The starting design is a nanobody set against a largely helical surface of a bacterial DUF721 domain-containing protein.

Target: MSFQTLKKTLLTSSLITKHGLRKQIEAAVVVEEAQKTLAKVCDDAVAERVRAHSVRAGILVYVTASSPAASEVRARAGEIVRHLAKVLGTTVVKTIIVRIS

Starting nanobody: QVQLVESGGGLVQTGDSLRLSCAASGRTSSINLMGWFRQAPGKERELVAAITSSGRNTYYADFAKGRFTISRDNAKNMLYLRMSSLKPEDTAVYYCAAARLLISGGGSTFEEYWGQGTQVTVSS

Predicted starting complex, target first:
């Protein structure tokens, strides 16, 4: 078996685009990384009370019923953005909004 | 730097079920997307199903919905595709793929790794 040299190809991107799933998958990956980032940047208690909800046009939305947890996430928004840029390559999230529900 | 090895393919009859497996090894910690693709003779490779690293989000091509299930076992670095109600049109080489999704300014790219493929043949 030859190594298909790990050429950076767009084959997966092209196939996903063809099926209309690219934006959905991208958003899901970002939201999953955003959820992991809460535990890493804030702590486990915040991560249990706050849910990464959605991302659109660089805006990441967290949702929580806890006003103290919302304040903690807002206070660390810059760290969250920097961590996501490190994990996902470049600045994919520019703004964090925390919605209390 | 990531190796993928598929198994579980073979010859089955219409209506049968089959489970494909994909063993991932190497530097797997940066992988945030895995999936199954297939290619029938004379056709382009097409998405079957995809799953995110947590296992929480799954995506299926229309032909796979209701018949195929993608899953993963992160402890074992395994990806699975359970195929049921198989039809002759499901005959294809099935490929495991893994990707690191990188999102920048105006778009995204995938750093992609592919297995060698496993043949699934469904007789009428």
């Amino acid at each position: 078996m030859s190594f298909q040299t790990l050429k950076k190809t767009l084959l997966t991107s092209s196939l996903i685009t063809k099926h209309g799933l690219r934006k959905q998958i991208e958003a899901a990956v970002v939201v999953e990384e955003a959820q992991k980032t809460l535990a890493k940047v804030c702590d486990d208690a915040v991560a249990e009370r706050v849910r990464a909800h959605s991302v659109r046009a660089g805006i990441l939305v967290y949702v929580t019923a806890s006003s103290p947890a919302a304040s903690e996430v807002r206070a660390r928004a810059g760290e969250i953005v920097r961590h996501l840029a490190k994990v996902l390559g470049t600045t994919v999230v520019k703004t964090i909004i925390v919605r209390i529900s | 730097q990531v190796q993928l090895v598929e198994s579980g393919g073979g010859l089955v009859q219409t209506g049968d079920s089959l489970r494909l497996s994909c063993a991932a090894s190497g530097r797997t910690s940066s992988i945030n997307l895995m999936g199954w693709f297939r290619q029938a003779p004379g056709k382009e490779r097409e998405l079957v199903a995809a799953i995110t690293s947590s296992g929480r989000n799954t995506y299926y091509a229309d032909f796979a919905k209701g018949r195929f299930t993608i899953s993963r076992d992160n402890a074992k670095n395994m990806l699975y595709l359970r195929m049921s109600s198989l039809k002759p049109e499901d005959t294809a080489v099935y490929y495991c793929a893994a990707a690191r999704l990188l999102i920048s300014g105006g778009g995204s790219t995938f750093e992609e790794y592919w297995g060698q493929g496993t043949q699934v043949t469904v007789s009428s």

Residues are numbered sequentially along each chain, not by an antibody scheme. The nanobody's framework meets target Leu15, Lys18 and His19, and CDR1 rests on target Ile25 and Val29. CDR2 hydrogen-bonds to target Glu32 and Lys36, while CDR3 reaches target Arg22, Glu26 and the stretch from Leu88 to Val92.

Every structure and effect described here is computed, and none comes from a binding measurement. Each candidate mutates the reference, meaning the best design so far.

## Positions 110 and 112

Q: In CDR3, Phe110 lies against target Ser13 and Ile16, and Glu112 grazes target Leu6, Thr12 and Ser13. What does F110Y+E112V do?

A: Predicted binding is essentially unchanged, so the reference stays. Tyr110 keeps target Ile16 and hydrogen-bonds to target Glu26, but binder Ser108 loses its backbone bond to target Arg22. These changes may cancel.

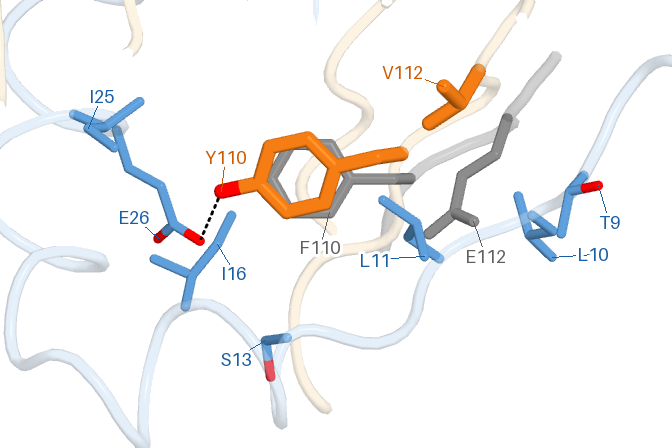
F110Y+E112V near target Ser13, Ile16 and Glu26, with old side chains gray, new ones orange and target residues blue. These views use one predicted model apiece and draw its polar contacts as dashes; only those that persist from model to model count as bonds in the text.

## Positions 103 and 109

Q: Binder Ile103 touches target Val92 and bonds through its backbone to target Leu88 and Thr90, while binder Thr109 contacts target Leu10. How does I103F+T109E fare?

A: It brings a predicted gain and becomes the reference. Phe103 keeps the Leu88 backbone bond and nestles among target Glu26, Val30, Leu88 and Val92, whereas Glu109 only skims target Arg22. The ring plausibly fills a mostly nonpolar hollow, though this pair cannot assign the credit.

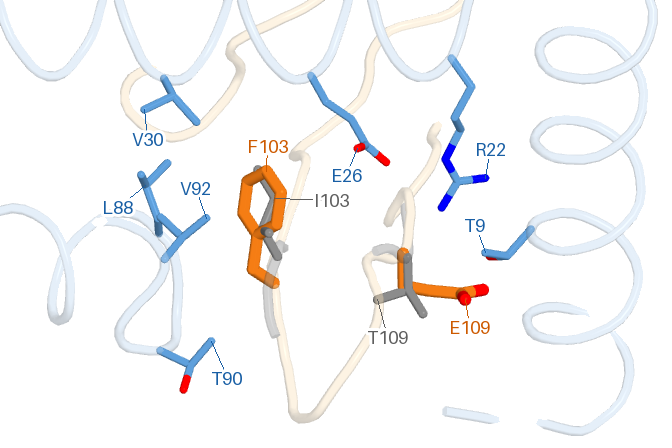
I103F+T109E with target Arg22, Glu26, Val30, Leu88 and Val92.

## Position 59

Q: Tyr59 in CDR2 covers target Leu21 and Ile25. What follows from Y59L?

A: This mutation is expected to reduce affinity and is dropped. Leu59 meets target Gln24 and Ile25 but leaves Leu21. The pose shifts, and binder Ser53 and Asn57 lose hydrogen bonds. The broader ring probably helps seat CDR2.

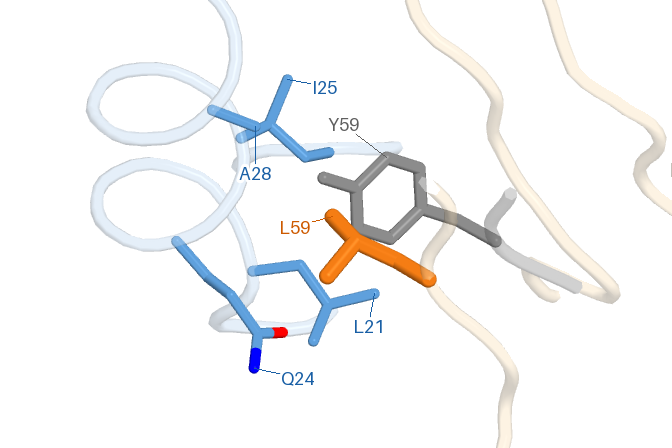
Y59L beside target Leu21, Gln24 and Ile25.

## Position 102

Q: Binder Leu102 only brushes target Val87, Leu88 and Gly89. What about L102R?

A: Arginine is predicted to boost binding, and this candidate takes over as the reference. Arg102 hydrogen-bonds to the backbone of target Lys86 and Val87. These lie at a helix end, where exposed carbonyls likely welcome a positive donor.

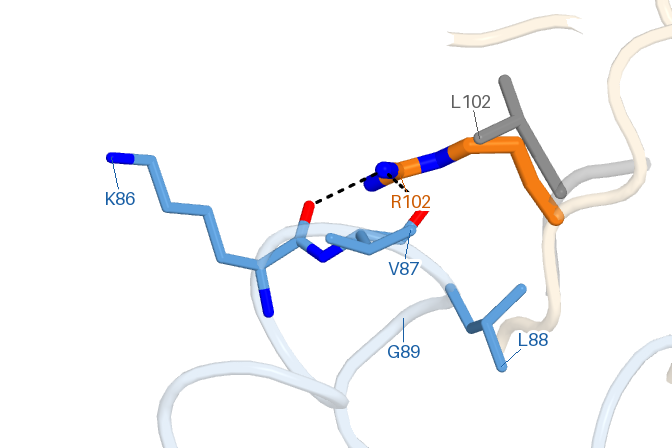
L102R beside target Lys86, Val87, Leu88 and Gly89.

## Positions 53 and 59

Q: Binder Ser53 hydrogen-bonds to target Glu32 and Lys36, and binder Tyr59 rests on target Leu21 and Ile25. What comes of S53E+Y59T?

A: A large predicted loss rules the pair out. Glu53 forms a salt bridge with target Lys36 but sits near the like charge of target Glu32, and Thr59 hardly reaches the target. Repulsion, lost packing or both could be responsible.

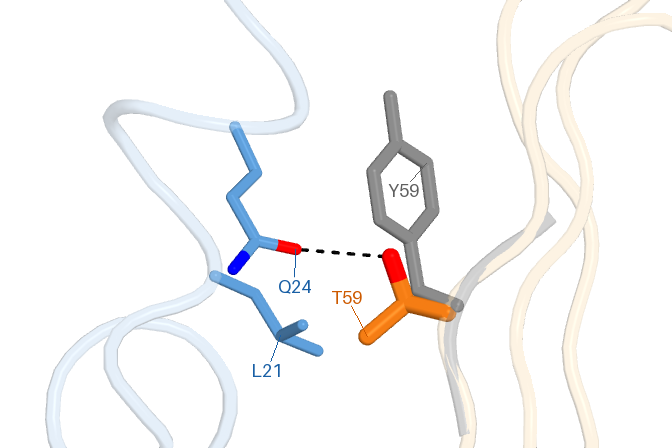
Y59T near target Leu21 and Gln24, with the old binder laid onto the new pose.

## Position 103

Q: Binder Phe103 sits among target Glu26, Val30, Leu88 and Val92. How does F103R compare?

A: It is predicted to diminish binding sharply and is discarded. The model cannot place this binder reliably, so its contacts are unknown. A charge presumably suits the nonpolar hollow poorly, even with Glu26 nearby.

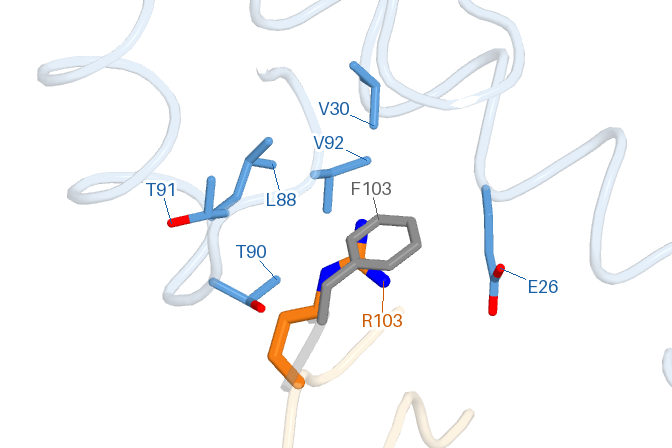
F103R with target Glu26, Val30, Leu88 and Val92.

## Position 113

Q: Tyr113 in CDR3 has no consistent contact with the target. Does Y113N matter?

A: Expected affinity holds about level, and tyrosine stays. Asn113 also makes no lasting contact, which probably explains the tolerance, although binder Leu47 and Phe110 lose some packing.

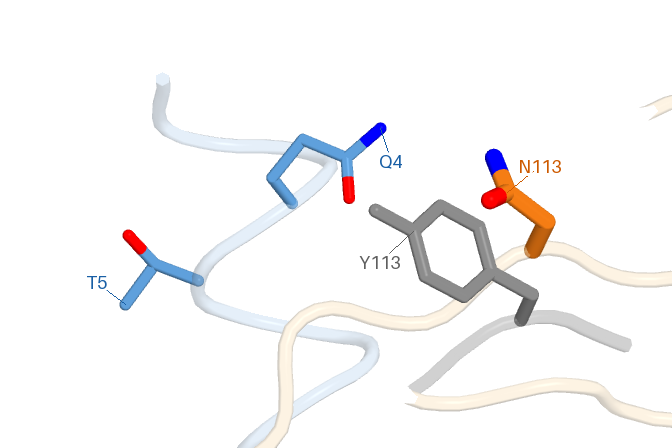
Y113N with target Gln4 and Thr5.

## Position 103 again

Q: Binder Phe103 contacts target Glu26, Val30, Leu88 and Val92. What happens when F103I restores the starting residue?

A: The reversion is expected to reduce affinity greatly, so phenylalanine remains. Ile103 keeps the backbone bond to target Leu88 and touches target Thr90 and Val92, but misses Glu26 and Val30. Framework contacts with target Lys18 and His19 also vanish. This single change suggests that the ring contributed to the earlier paired gain.

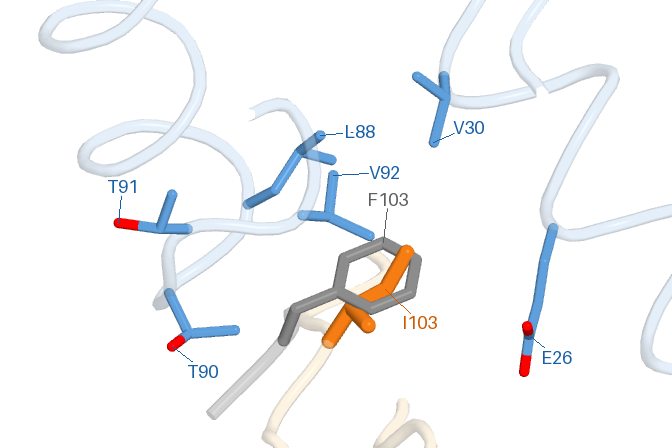
F103I with target Glu26, Val30, Leu88, Thr90 and Val92.

## Position 32

Q: Asn32 in CDR1 leans on target Val29. What is the effect of N32R?

A: The predicted loss is large, and the reference stands. Arg32 still touches Val29, but the pose moves and the salt bridge from binder Glu44 to target Lys18 breaks. The longer side chain may not fit the original seating.

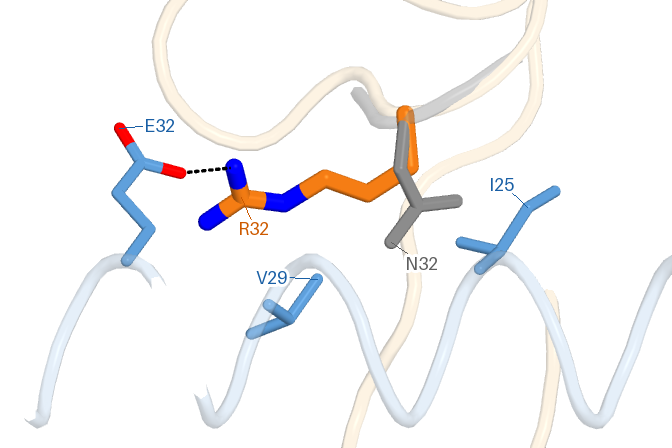
N32R near target Ile25, Val29 and Glu32, with the old binder laid onto the new pose.

## Position 53

Q: Binder Ser53 offers hydrogen bonds to target Glu32 and Lys36. What does S53H change?

A: Predicted binding hardly moves, and serine is retained. His53 makes only glancing contact with both residues, so the serine's bonds appear dispensable, perhaps because water can replace them.

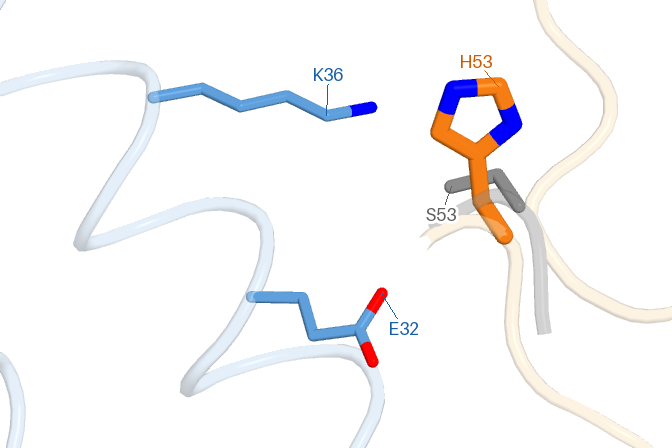
S53H beside target Glu32 and Lys36.

## Position 101

Q: Leu101 in CDR3 presses against target Glu26 and Val29. How does its isomer fare in L101I?

A: Isoleucine is expected to enhance affinity and enters the reference. Yet Ile101 only grazes target Ile25, Val29 and Leu88, while binder Trp114 picks up target Lys8. The contacts do not clearly explain the gain, though earlier branching might favor a useful loop shape.

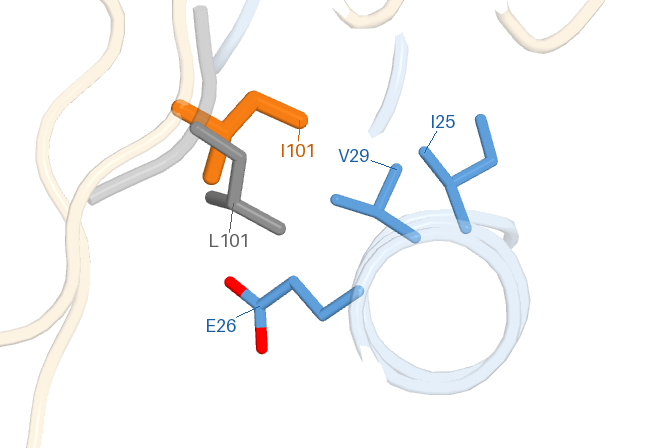
L101I near target Ile25, Glu26 and Val29.

## Another residue at 103

Q: Binder Phe103 spans target Glu26, Val30, Leu88 and Val92. Where does F103V lead?

A: It leads to a large predicted loss and is set aside. In a shifted pose, Val103 touches target Glu26, Val29 and Val92 but lacks the Leu88 backbone bond. Valine is likely too small to span the hollow.

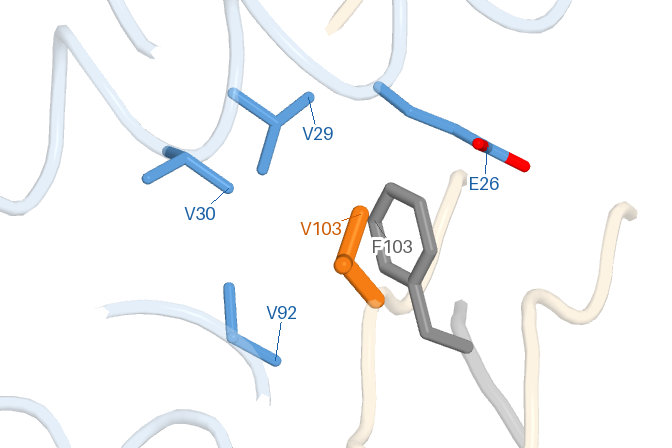
F103V near target Glu26, Val29, Val30 and Val92, with the old binder laid onto the new pose.

## Position 53 again

Q: In the current reference, binder Ser53 only skims target Glu32 and Lys36. What does S53G do?

A: No appreciable change in binding is predicted, and the reference is kept. Gly53 retains faint contact with Glu32, again suggesting that this side chain contributes little.

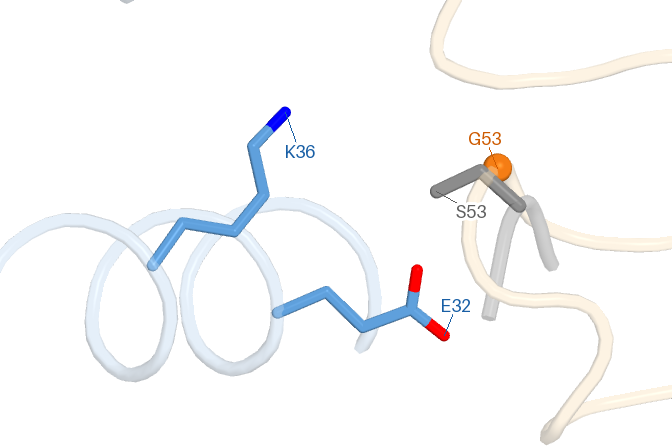
S53G beside target Glu32 and Lys36.

## Positions 53 and 57

Q: Binder Ser53 lightly contacts target Glu32 and Lys36, while binder Asn57 rests on target Ala28 and hydrogen-bonds to Glu32. What about S53P+N57D?

A: Together they are predicted to diminish binding severely, and neither is kept. Asp57 stays on Ala28 but replaces the Glu32 bond with a nearby like charge. Pro53 scarcely meets Glu32 and could strain the loop. Either mutation may be at fault.

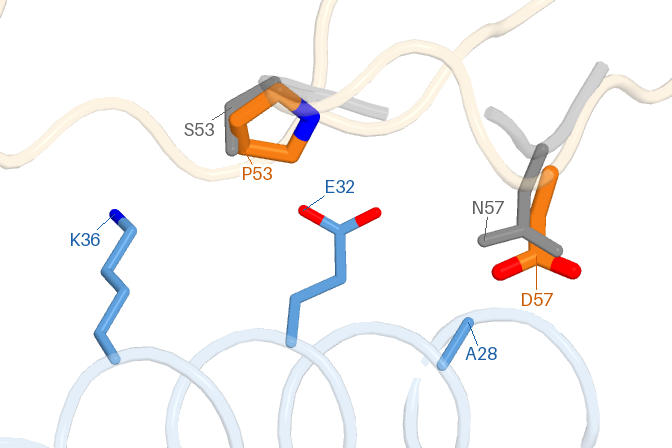
S53P+N57D with target Ala28, Glu32 and Lys36.

## Position 102 again

Q: Binder Arg102 now sits only loosely against target Lys86, Val87 and Leu88. How does R102W compare?

A: A steep predicted loss follows, so arginine stays. Trp102 lies on target Leu88 and Gly89, but binder Phe37 and Glu112 lose contacts around target Leu10 to Thr12. As with leucine, the helix end seems to prefer a flexible positive group to a hydrophobic one.

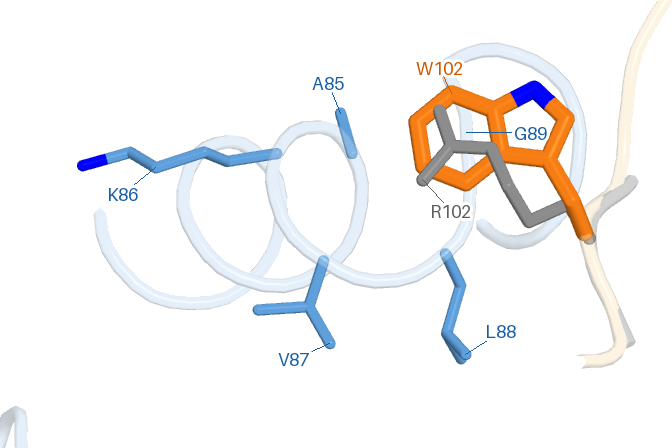
R102W beside target Lys86, Val87, Leu88 and Gly89.

## Positions 100 and 108

Q: Binder Arg100 brushes target Val87, and binder Ser108 hydrogen-bonds to target Arg22 and Glu26. What results from R100G+S108I?

A: Affinity is expected to be much reduced, and the pair is dropped. No dependable pose emerges. Isoleucine cannot make serine's side-chain bonds and glycine may loosen CDR3, but their effects cannot be separated.

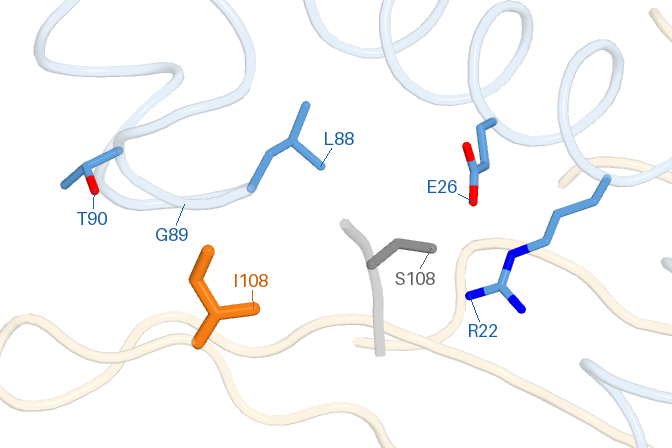
S108I near target Arg22 and Glu26, with the variant laid onto the earlier design's pose.

## Position 32 again

Q: Binder Asn32 still rests on target Val29. What does N32H bring?

A: It brings a large predicted loss, leaving the reference in place. His32 keeps Val29 and little else changes, so the contacts do not explain the drop. Taken with arginine, it hints that larger residues fit poorly here.

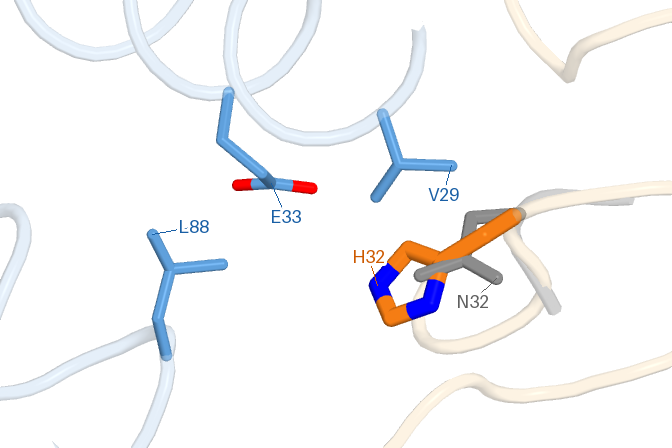
N32H near target Val29, Glu33 and Leu88.

## The resulting design

The best design overall carries L101I+L102R+I103F+T109E, all in CDR3. It is predicted to bind far better than the start, and its interface is modelled with confidence.

Final nanobody: QVQLVESGGGLVQTGDSLRLSCAASGRTSSINLMGWFRQAPGKERELVAAITSSGRNTYYADFAKGRFTISRDNAKNMLYLRMSSLKPEDTAVYYCAAARIRFSGGGSEFEEYWGQGTQVTVSS

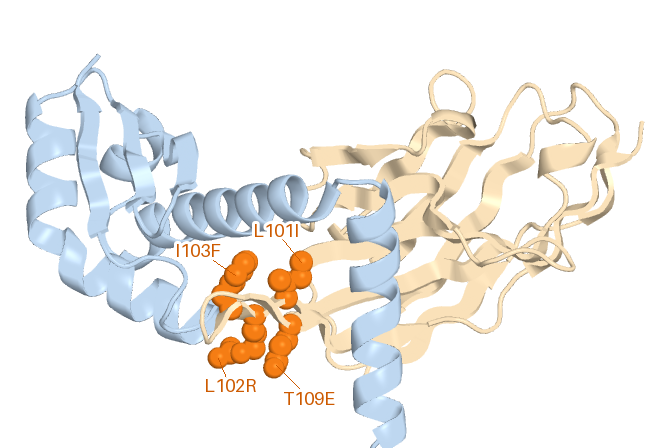
The whole final complex, with the target pale blue, the binder pale orange and the side chains that differ from the start as orange spheres.

## What this target wants

The predictions favor an aromatic ring at binder position 103, filling the hollow between target Glu26, Val30, Leu88 and Val92. Beside it they favor arginine at 102, near the helix end, and isoleucine at 101. The contribution of Glu109 is unresolved.

They also favor keeping binder Tyr59 over target Leu21 and Ile25, and the compact Asn32 against target Val29. In the model, small polar binder residues Thr52, Ser54 and Asn57 bond to target Glu32, and Ser108 bonds to target Arg22 and Glu26. Binder Phe37, Arg45, Glu112 and Trp114 cover the target from Lys8 to Leu15, and binder Glu44 pairs with target Lys18, though these roles are never tested singly.

Binder position 53 tolerates histidine or glycine, and 113 tolerates asparagine. The predictions argue against smaller or charged residues at 103, tryptophan at 102, leucine at 59 and extra bulk at 32. Acidic residues near target Glu32 also look risky, although that evidence comes only from paired mutations.